# A nanobody against the Rhabdobacter roseus DUF4907 protein

A phenylalanine, set just ahead of two prolines in a loop, is the landmark of this site on the DUF4907 domain-containing protein of Rhabdobacter roseus. A neighbouring strand and the loop that follows it make up most of the remaining site. The binder is a 126-residue nanobody (VHH), numbered sequentially rather than by an antibody scheme. Every structure and binding outcome here is computed, and nothing has been measured.

Target sequence: MVFSRKSTFTLEVQPTASGWGYLIRQEGRVVIDQPTIPVVPGQRSFATRQQAQRVGELVLTKMRAGRFPPTLSLPELDSLGAL

Starting nanobody: QVQLVESGGGLVQAGGSLRLSCAVSGRIFSSSLFGWFRQAPGKEREFVATIRWSDGSALYADSVKGRFTISRDTAKNMVFLQMNSLKIEDTALYYCAVSTRPIRGFLFYVEGYDYWGQGTQVTVSS

Predicted structure:
Amino acid sequence: MVFSRKSTFTLEVQPTASGWGYLIRQEGRVVIDQPTIPVVPGQRSFATRQQAQRVGELVLTKMRAGRFPPTLSLPELDSLGAL
Amino acid sequence: QVQLVESGGGLVQAGGSLRLSCAVSGRIFSSSLFGWFRQAPGKEREFVATIRWSDGSALYADSVKGRFTISRDTAKNMVFLQMNSLKIEDTALYYCAVSTRPIRGFLFYVEGYDYWGQGTQVTVSS
């Protein structure tokens, strides 16, 4: 799998059994499937679609900047209102 | 249930190489992801590489890309990490892990992996 900054990345927010998650594709291939809030123990989904959207958008920003893994921190999640 | 046993760690000079092995026992699903993570003293466990069991597709952390290669042998139920051009900052306890959930993409957070080995120590000296 080749990670390319010039590739088209897309974000999809999807329901899960207990809330919301996000999925990121690179040129049609799923590269991230995140059904739970990253970093947070307990495998808890995002409570709202909007939380998953905001966090997914930050992940996209990091990937488009060439960062892999596109790691998030607890302060970042908190500032996005996703905890 | 799945059991994972790492081996191949040791002491090596900077610039050297090591090959880590992960022996897998129990049920392996074709969709499973196997990962290598590492933990240096005083730091949190961090992602190194992951591989999909079914097709061998892999992703790497930027810090190891071009130096490390993850691979698997489906006949022997083994996962490997070939570590070349080792640096002092690669010193860590290396863990093999598996996610048994149906995963469509890749996972690089500790929380996504269900079963873990005990780890094998890699120490890189100057």

At the start, the landmark, target F68, meets binder L59 in CDR2 and D62 in the framework, while framework F47 rests on target P69. CDR3 supplies the other contacts, reaching from target V30 to Q43. Each mutant is built from and compared with the running best, initially this starting design. All mutations are in the binder.

## 1. R101K/E111F

R101K/E111F probably leaves the binder holding the target much less tightly. In CDR3, R101 only grazes target Q43, while E111 lies against target V39 and hydrogen-bonds to Q43 through backbone. The mutations shorten one basic side chain and turn an acid into an aromatic ring. The mutant has no reliable pose, so neither change can be singled out.

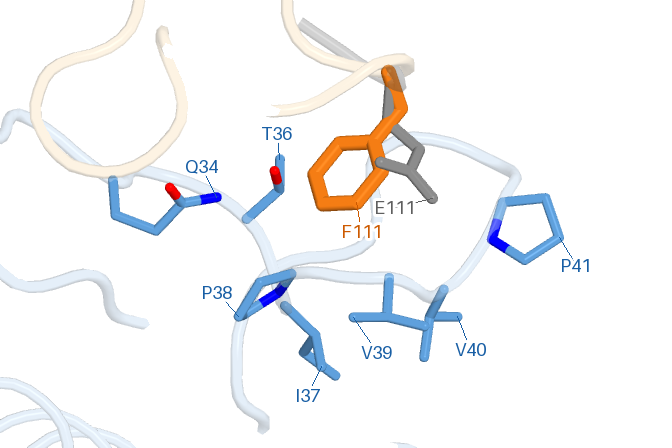
E111F near target V39, V40 and P41, with the mutant laid onto the earlier pose, the old side chain gray, the new one orange and the target blue. Only one of the repeated predictions is pictured each time, with dashes for its possible hydrogen bonds; only those that persist from model to model count as bonds in the text.

## 2. G105K/F106L

The model suggests that G105K/F106L leaves affinity far lower than before. Binder G105 skims the target strand from V30 to D33, and F106 pairs its backbone with target V31 while covering that side chain. Lysine may crowd this close approach, and leucine offers less surface than the ring, but no dependable complex emerges to test either idea.

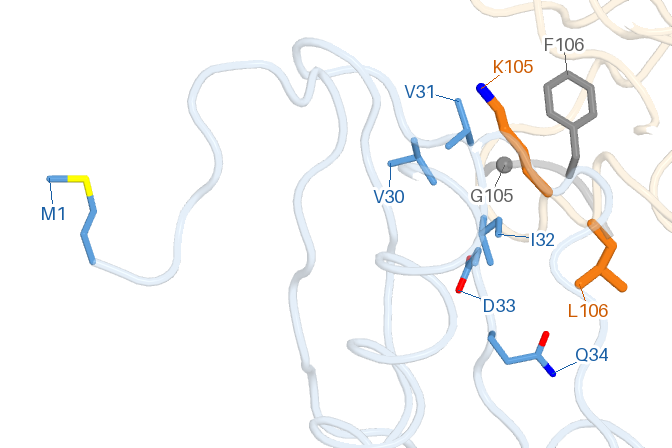
G105K and F106L beside the target strand from V30 to Q34.

## 3. R101T/F106H

In the R101T/F106H mutant, the predicted hold on the target is weaker. Threonine lacks the reach and charge of R101, which brushes target Q43. Histidine puts a more polar ring where F106 covers target V31, possibly a poorer partner for a valine. The mutant's placement is uncertain, and the cost cannot be divided between the two.

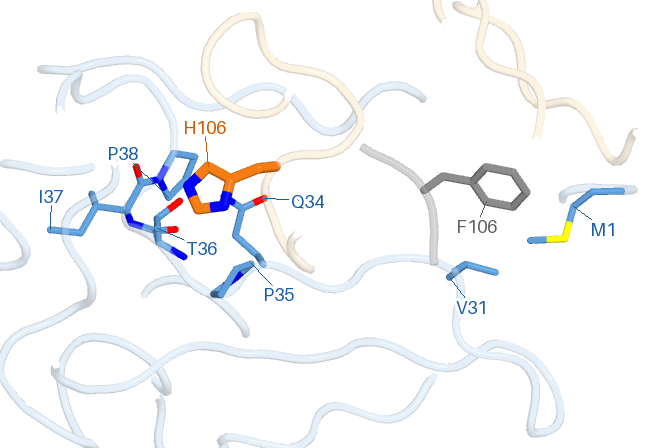
F106H with target V31 and Q34 to P38, the mutant laid onto the earlier pose.

## 4. L59M/Y109N

Carrying L59M/Y109N, the binder is expected to fall far short of the running best. Binder L59 leans on target F68, and Y109 spreads across target Q34, P38 and V39. Methionine is more flexible than leucine, and asparagine brings a polar amide to a largely nonpolar patch. Either could matter, but there is no trustworthy pose to consult.

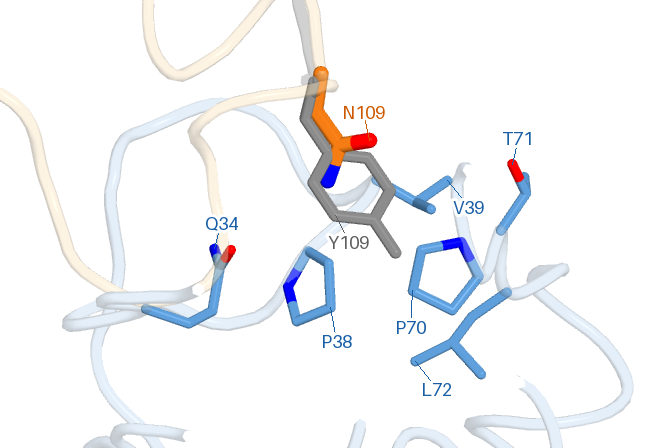
Y109N among target Q34, P38, V39 and P70 to L72, the mutant laid onto the earlier pose.

## 5. L107G/F108M/E111L

L107G/F108M/E111L probably loosens binding a great deal. Binder L107 makes only glancing contact with target D33, F108 nestles among target I32, F68, P69 and P70, and E111 sits by target V39 and Q43. Glycine may make CDR3 floppier just as its neighbour trades a rigid ring for a flexible chain. With the mutant not convincingly docked, this remains conjecture.

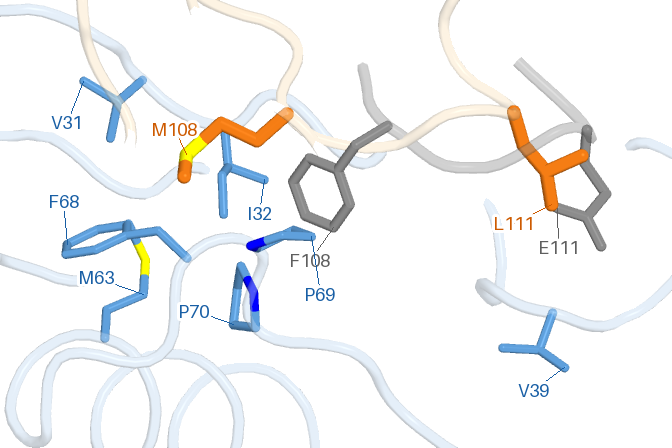
F108M and E111L with target I32, V39 and F68 to P70.

## 6. G105D/Y109W/D114E

The model suggests that G105D/Y109W/D114E lowers affinity. Aspartate at binder position 105 adds a side chain close to the target strand and a negative charge near target D33. Tryptophan is bulkier than the tyrosine lying over target Q34, P38 and V39, while D114 has no persistent contact to lose. Crowding or repulsion is plausible, though the pose is too uncertain to show either.

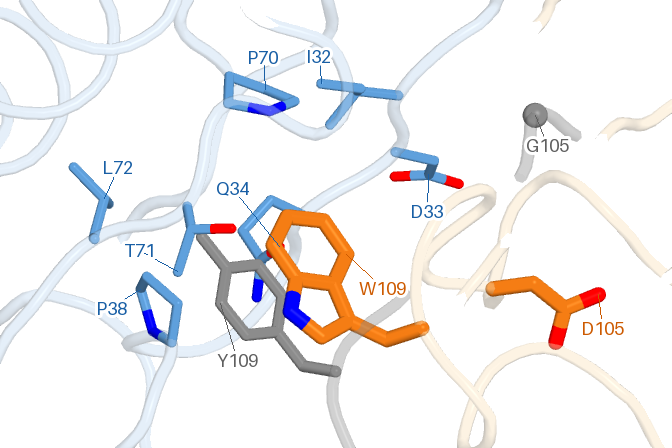
Y109W and G105D near target I32 to Q34, P38 and P70 to L72.

## 7. I103V/E111F/G112D

In the I103V/E111F/G112D mutant, the computed hold on the target is much stronger. Binder V103 settles against target D33 and P35, where isoleucine made no lasting contact. F111 gives up the hydrogen bond to target Q43 but extends across target V39, V40 and P41, a nonpolar stretch that should suit a ring better than a carboxylate. D112 hydrogen-bonds to target Q34, a contact glycine did not make.

Elsewhere, binder Y109 gains a hydrogen bond to the backbone of target P70, and D114 gains one to target Q43. The credit belongs to the mutations as a group, though E111F, also present in mutant 1, is evidently not harmful in every setting. All three are carried forward in the new running best.

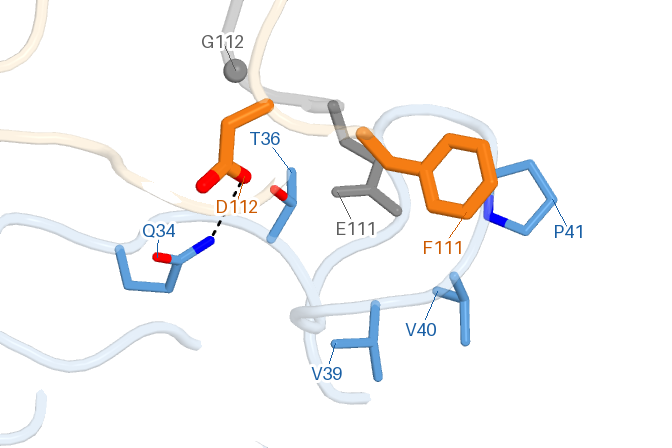
E111F and G112D with target Q34, T36 and V39 to P41.

## 8. F106Y/Y109A

With F106Y/Y109A, the binder is predicted to roughly match the running best. Binder Y106 keeps both the backbone pairing and the side-chain contact with target V31. A109 retains target P38 but loses Q34, V39, L72 and the hydrogen bond to the P70 backbone. The contacts do not explain why so much is shed at no clear cost. Neither mutation is kept.

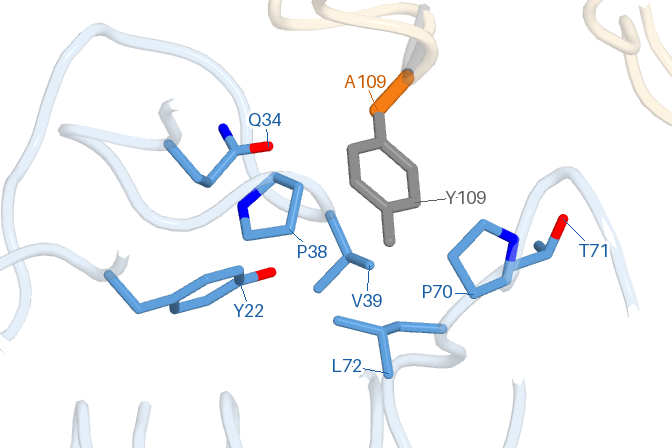
Y109A among target Y22, Q34, P38, V39 and P70 to L72.

## 9. D112I/D114H

D112I/D114H probably leaves the binder gripping far less tightly. Binder D112 and D114 hydrogen-bond to target Q34 and Q43, respectively, and carboxylates are good acceptors for glutamine amides. The isoleucine side chain cannot form such a bond, and histidine differs in shape and charge. Losing these links is a reasonable explanation, although the mutant yields no credible pose.

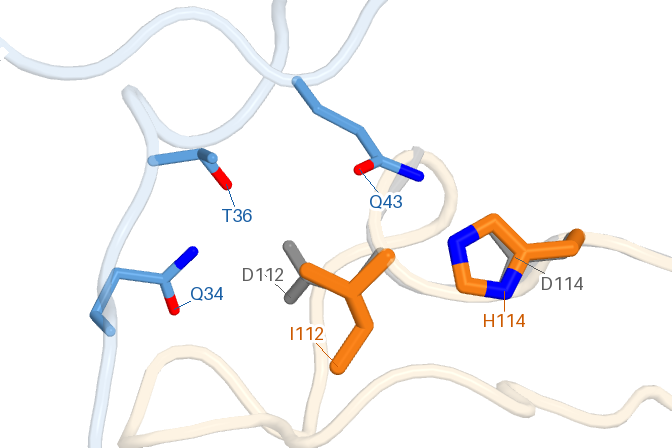
D112I and D114H near target Q34, T36 and Q43, the mutant laid onto the earlier pose.

## 10. P102K/F108I

The model suggests that P102K/F108I raises affinity. Neither proline nor lysine at binder position 102 stays in touch with the target. I108 keeps the hydrophobic contacts with target I32, F68 and P70 but lets go of P69. Binder F106 extends its backbone pairing to target D33, while Y109 slips off target V39.

Removing the proline or shrinking the side chain at 108 may let CDR3 lie more snugly along the strand, but their effects are not separated. Both mutations join the running best.

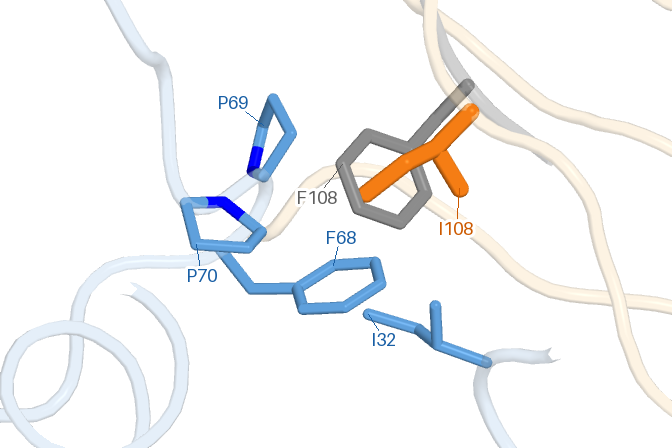
F108I against target I32, F68, P69 and P70.

## 11. G105H/L107K/D112F

In the G105H/L107K/D112F mutant, the predicted hold is much weaker. Binder G105 passes close to target V30, V31 and D33, where a histidine may not fit. L107 only brushes target D33 to P35, and phenylalanine at 112 cannot reproduce the hydrogen bond to target Q34. No well-defined complex is found, so it is unknown whether K107 could pair with the nearby D33.

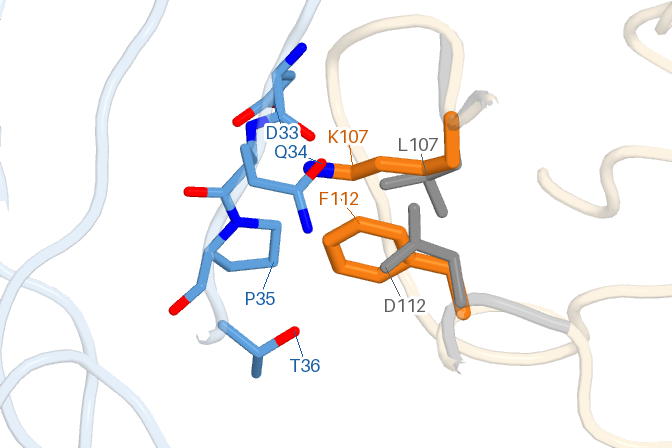
D112F and L107K near target D33 to T36, the mutant laid onto the earlier pose.

## 12. F106P/Y109I

Bearing F106P/Y109I, the binder is expected to perform far below the running best. Binder F106 pairs its backbone with target V31 and D33, and proline, lacking an amide hydrogen, is poorly suited to that role. Isoleucine removes the Y109 ring from target Q34, P38 and L72, along with the hydrogen bond to P70. Broken strand pairing is a likely contributor, but the unresolved pose cannot confirm it.

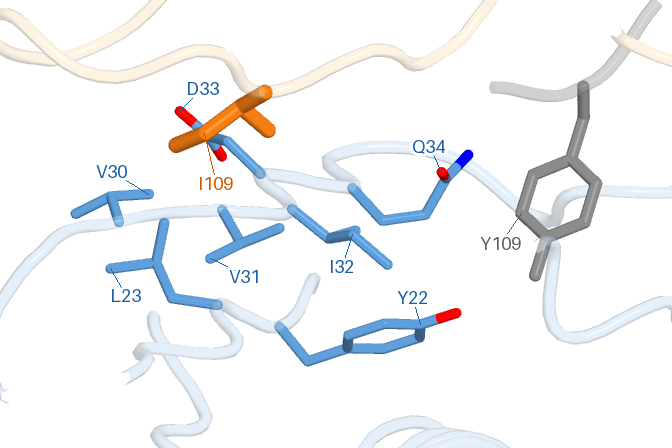
Y109I with target Y22, L23 and V30 to Q34, the mutant laid onto the earlier pose.

## 13. G105L/D112R

G105L/D112R probably weakens binding sharply. The nanobody adopts a different pose, in which neither new residue keeps hold of the target. L105 loses glycine's close approach to the target strand, and R112 loses the hydrogen bond to target Q34. Added bulk at 105 or reversed charge at 112 may make the earlier arrangement unfavorable.

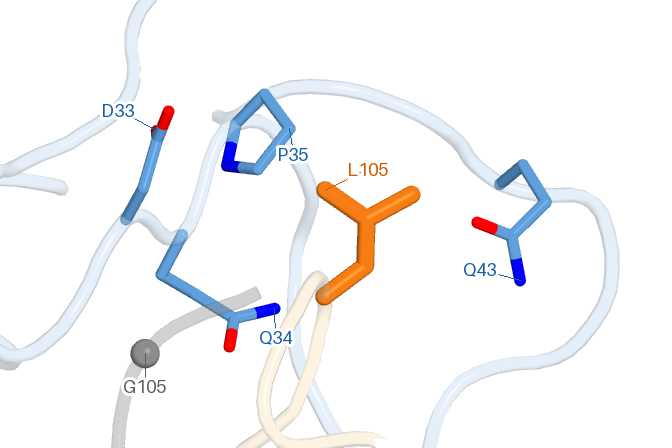
G105L with target D33, Q34, P35 and Q43, the old binder laid onto the new pose.

## 14. R101A/V103H/R104H

The model suggests that R101A/V103H/R104H leaves affinity much lower. In the running best, binder R101 hydrogen-bonds to target T36 and lies along Q43, and alanine reaches neither. H103 still contacts target D33 and P35. H104 keeps the backbone hydrogen bond to target D33 but loses the arginine's bond to target Q14.

A like-charge encounter with target R25 disappears, and binder F111 gains a backbone hydrogen bond to Q43. These apparently fail to make up for the long polar reach of the arginines.

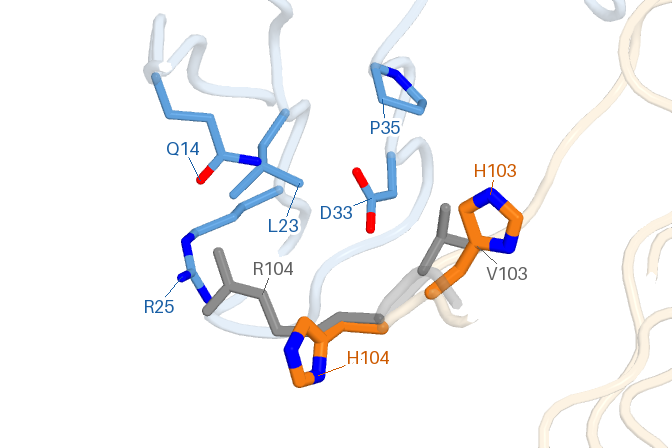
R104H and V103H beside target Q14, R25, D33 and P35.

## 15. F106Y/Y109L

In the F106Y/Y109L mutant, the modelled hold on the target is far weaker. Tyrosine adds only a hydroxyl to the binder ring over target V31. Leucine replaces the flat Y109 ring over target Q34, P38 and L72, and its side chain cannot hydrogen-bond to P70.

F106Y was tolerated alongside Y109A in mutant 8, so suspicion falls on an awkward fit of leucine rather than simple loss of tyrosine. However, the running best has changed since then, and this mutant cannot be placed reliably.

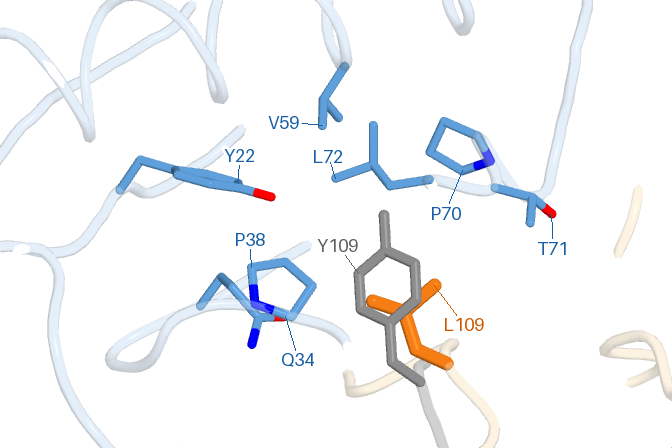
Y109L among target Y22, Q34, P38, V59 and P70 to L72.

## 16. F106W/Y109W/F111Q

With F106W/Y109W/F111Q, the binder is predicted to lag far behind the running best. Binder W106 stays on target V31 but loses the backbone pairing with D33. W109 spreads onto target P70 and T71 and hydrogen-bonds to Q34 instead of the P70 backbone. Q111 keeps target V39 and V40 and bonds to the V39 backbone, but no longer covers P41.

Binder V103 also leaves target P35, and D112 loses its bond to Q34. The larger rings may displace CDR3, so that new local contacts come at the expense of the overall fit.

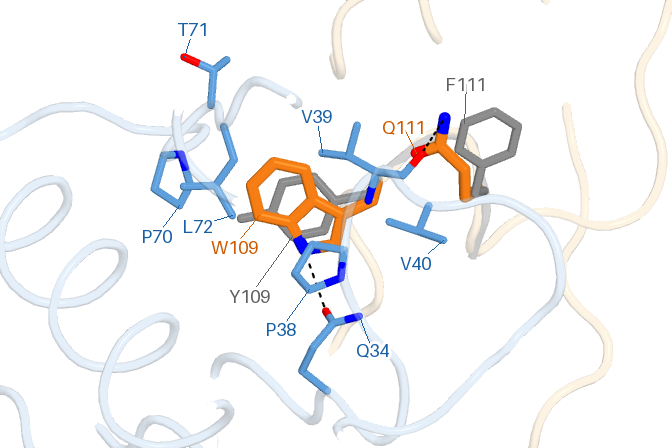
Y109W and F111Q with target Q34, P38 to V40 and P70 to L72.

## The best design

Mutant 10 is the best overall, carrying P102K/I103V/F108I/E111F/G112D relative to the start. It is predicted to bind far better than the starting nanobody, with a confidently modelled interface.

Final sequence: QVQLVESGGGLVQAGGSLRLSCAVSGRIFSSSLFGWFRQAPGKEREFVATIRWSDGSALYADSVKGRFTISRDTAKNMVFLQMNSLKIEDTALYYCAVSTRKVRGFLIYVFDYDYWGQGTQVTVSS

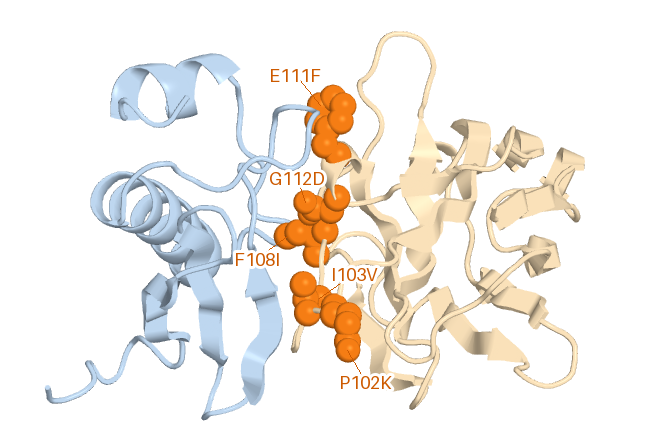
The whole final complex, with the target pale blue, the binder pale orange and side chains that differ from the start as orange spheres.

## What this target wants

The predictions favor a CDR3 that pairs with the target strand and covers the nonpolar patches beside it. Binder position 106 pairs with target V31 and D33 and suits phenylalanine, with tyrosine tolerated in one setting. Isoleucine at 108 fits against target I32, F68 and P70, phenylalanine at 111 covers V39 to P41, and valine at 103 meets D33 and P35. Binder F47, L59 and D62 hold the target's F68 loop throughout the improved designs.

The favored polar contacts come from binder aspartates 112 and 114, facing target Q34 and Q43, and arginines 101 and 104, reaching target T36 and Q14. Tyrosine is the safest choice at 109, although alanine was accommodated once.

The predictions argue against a side chain at 105, proline at 106, tryptophan or mid-sized replacements at 109, and giving up those aspartates and arginines. Because every mutant combines changes, these preferences are inferences from combinations rather than isolated effects.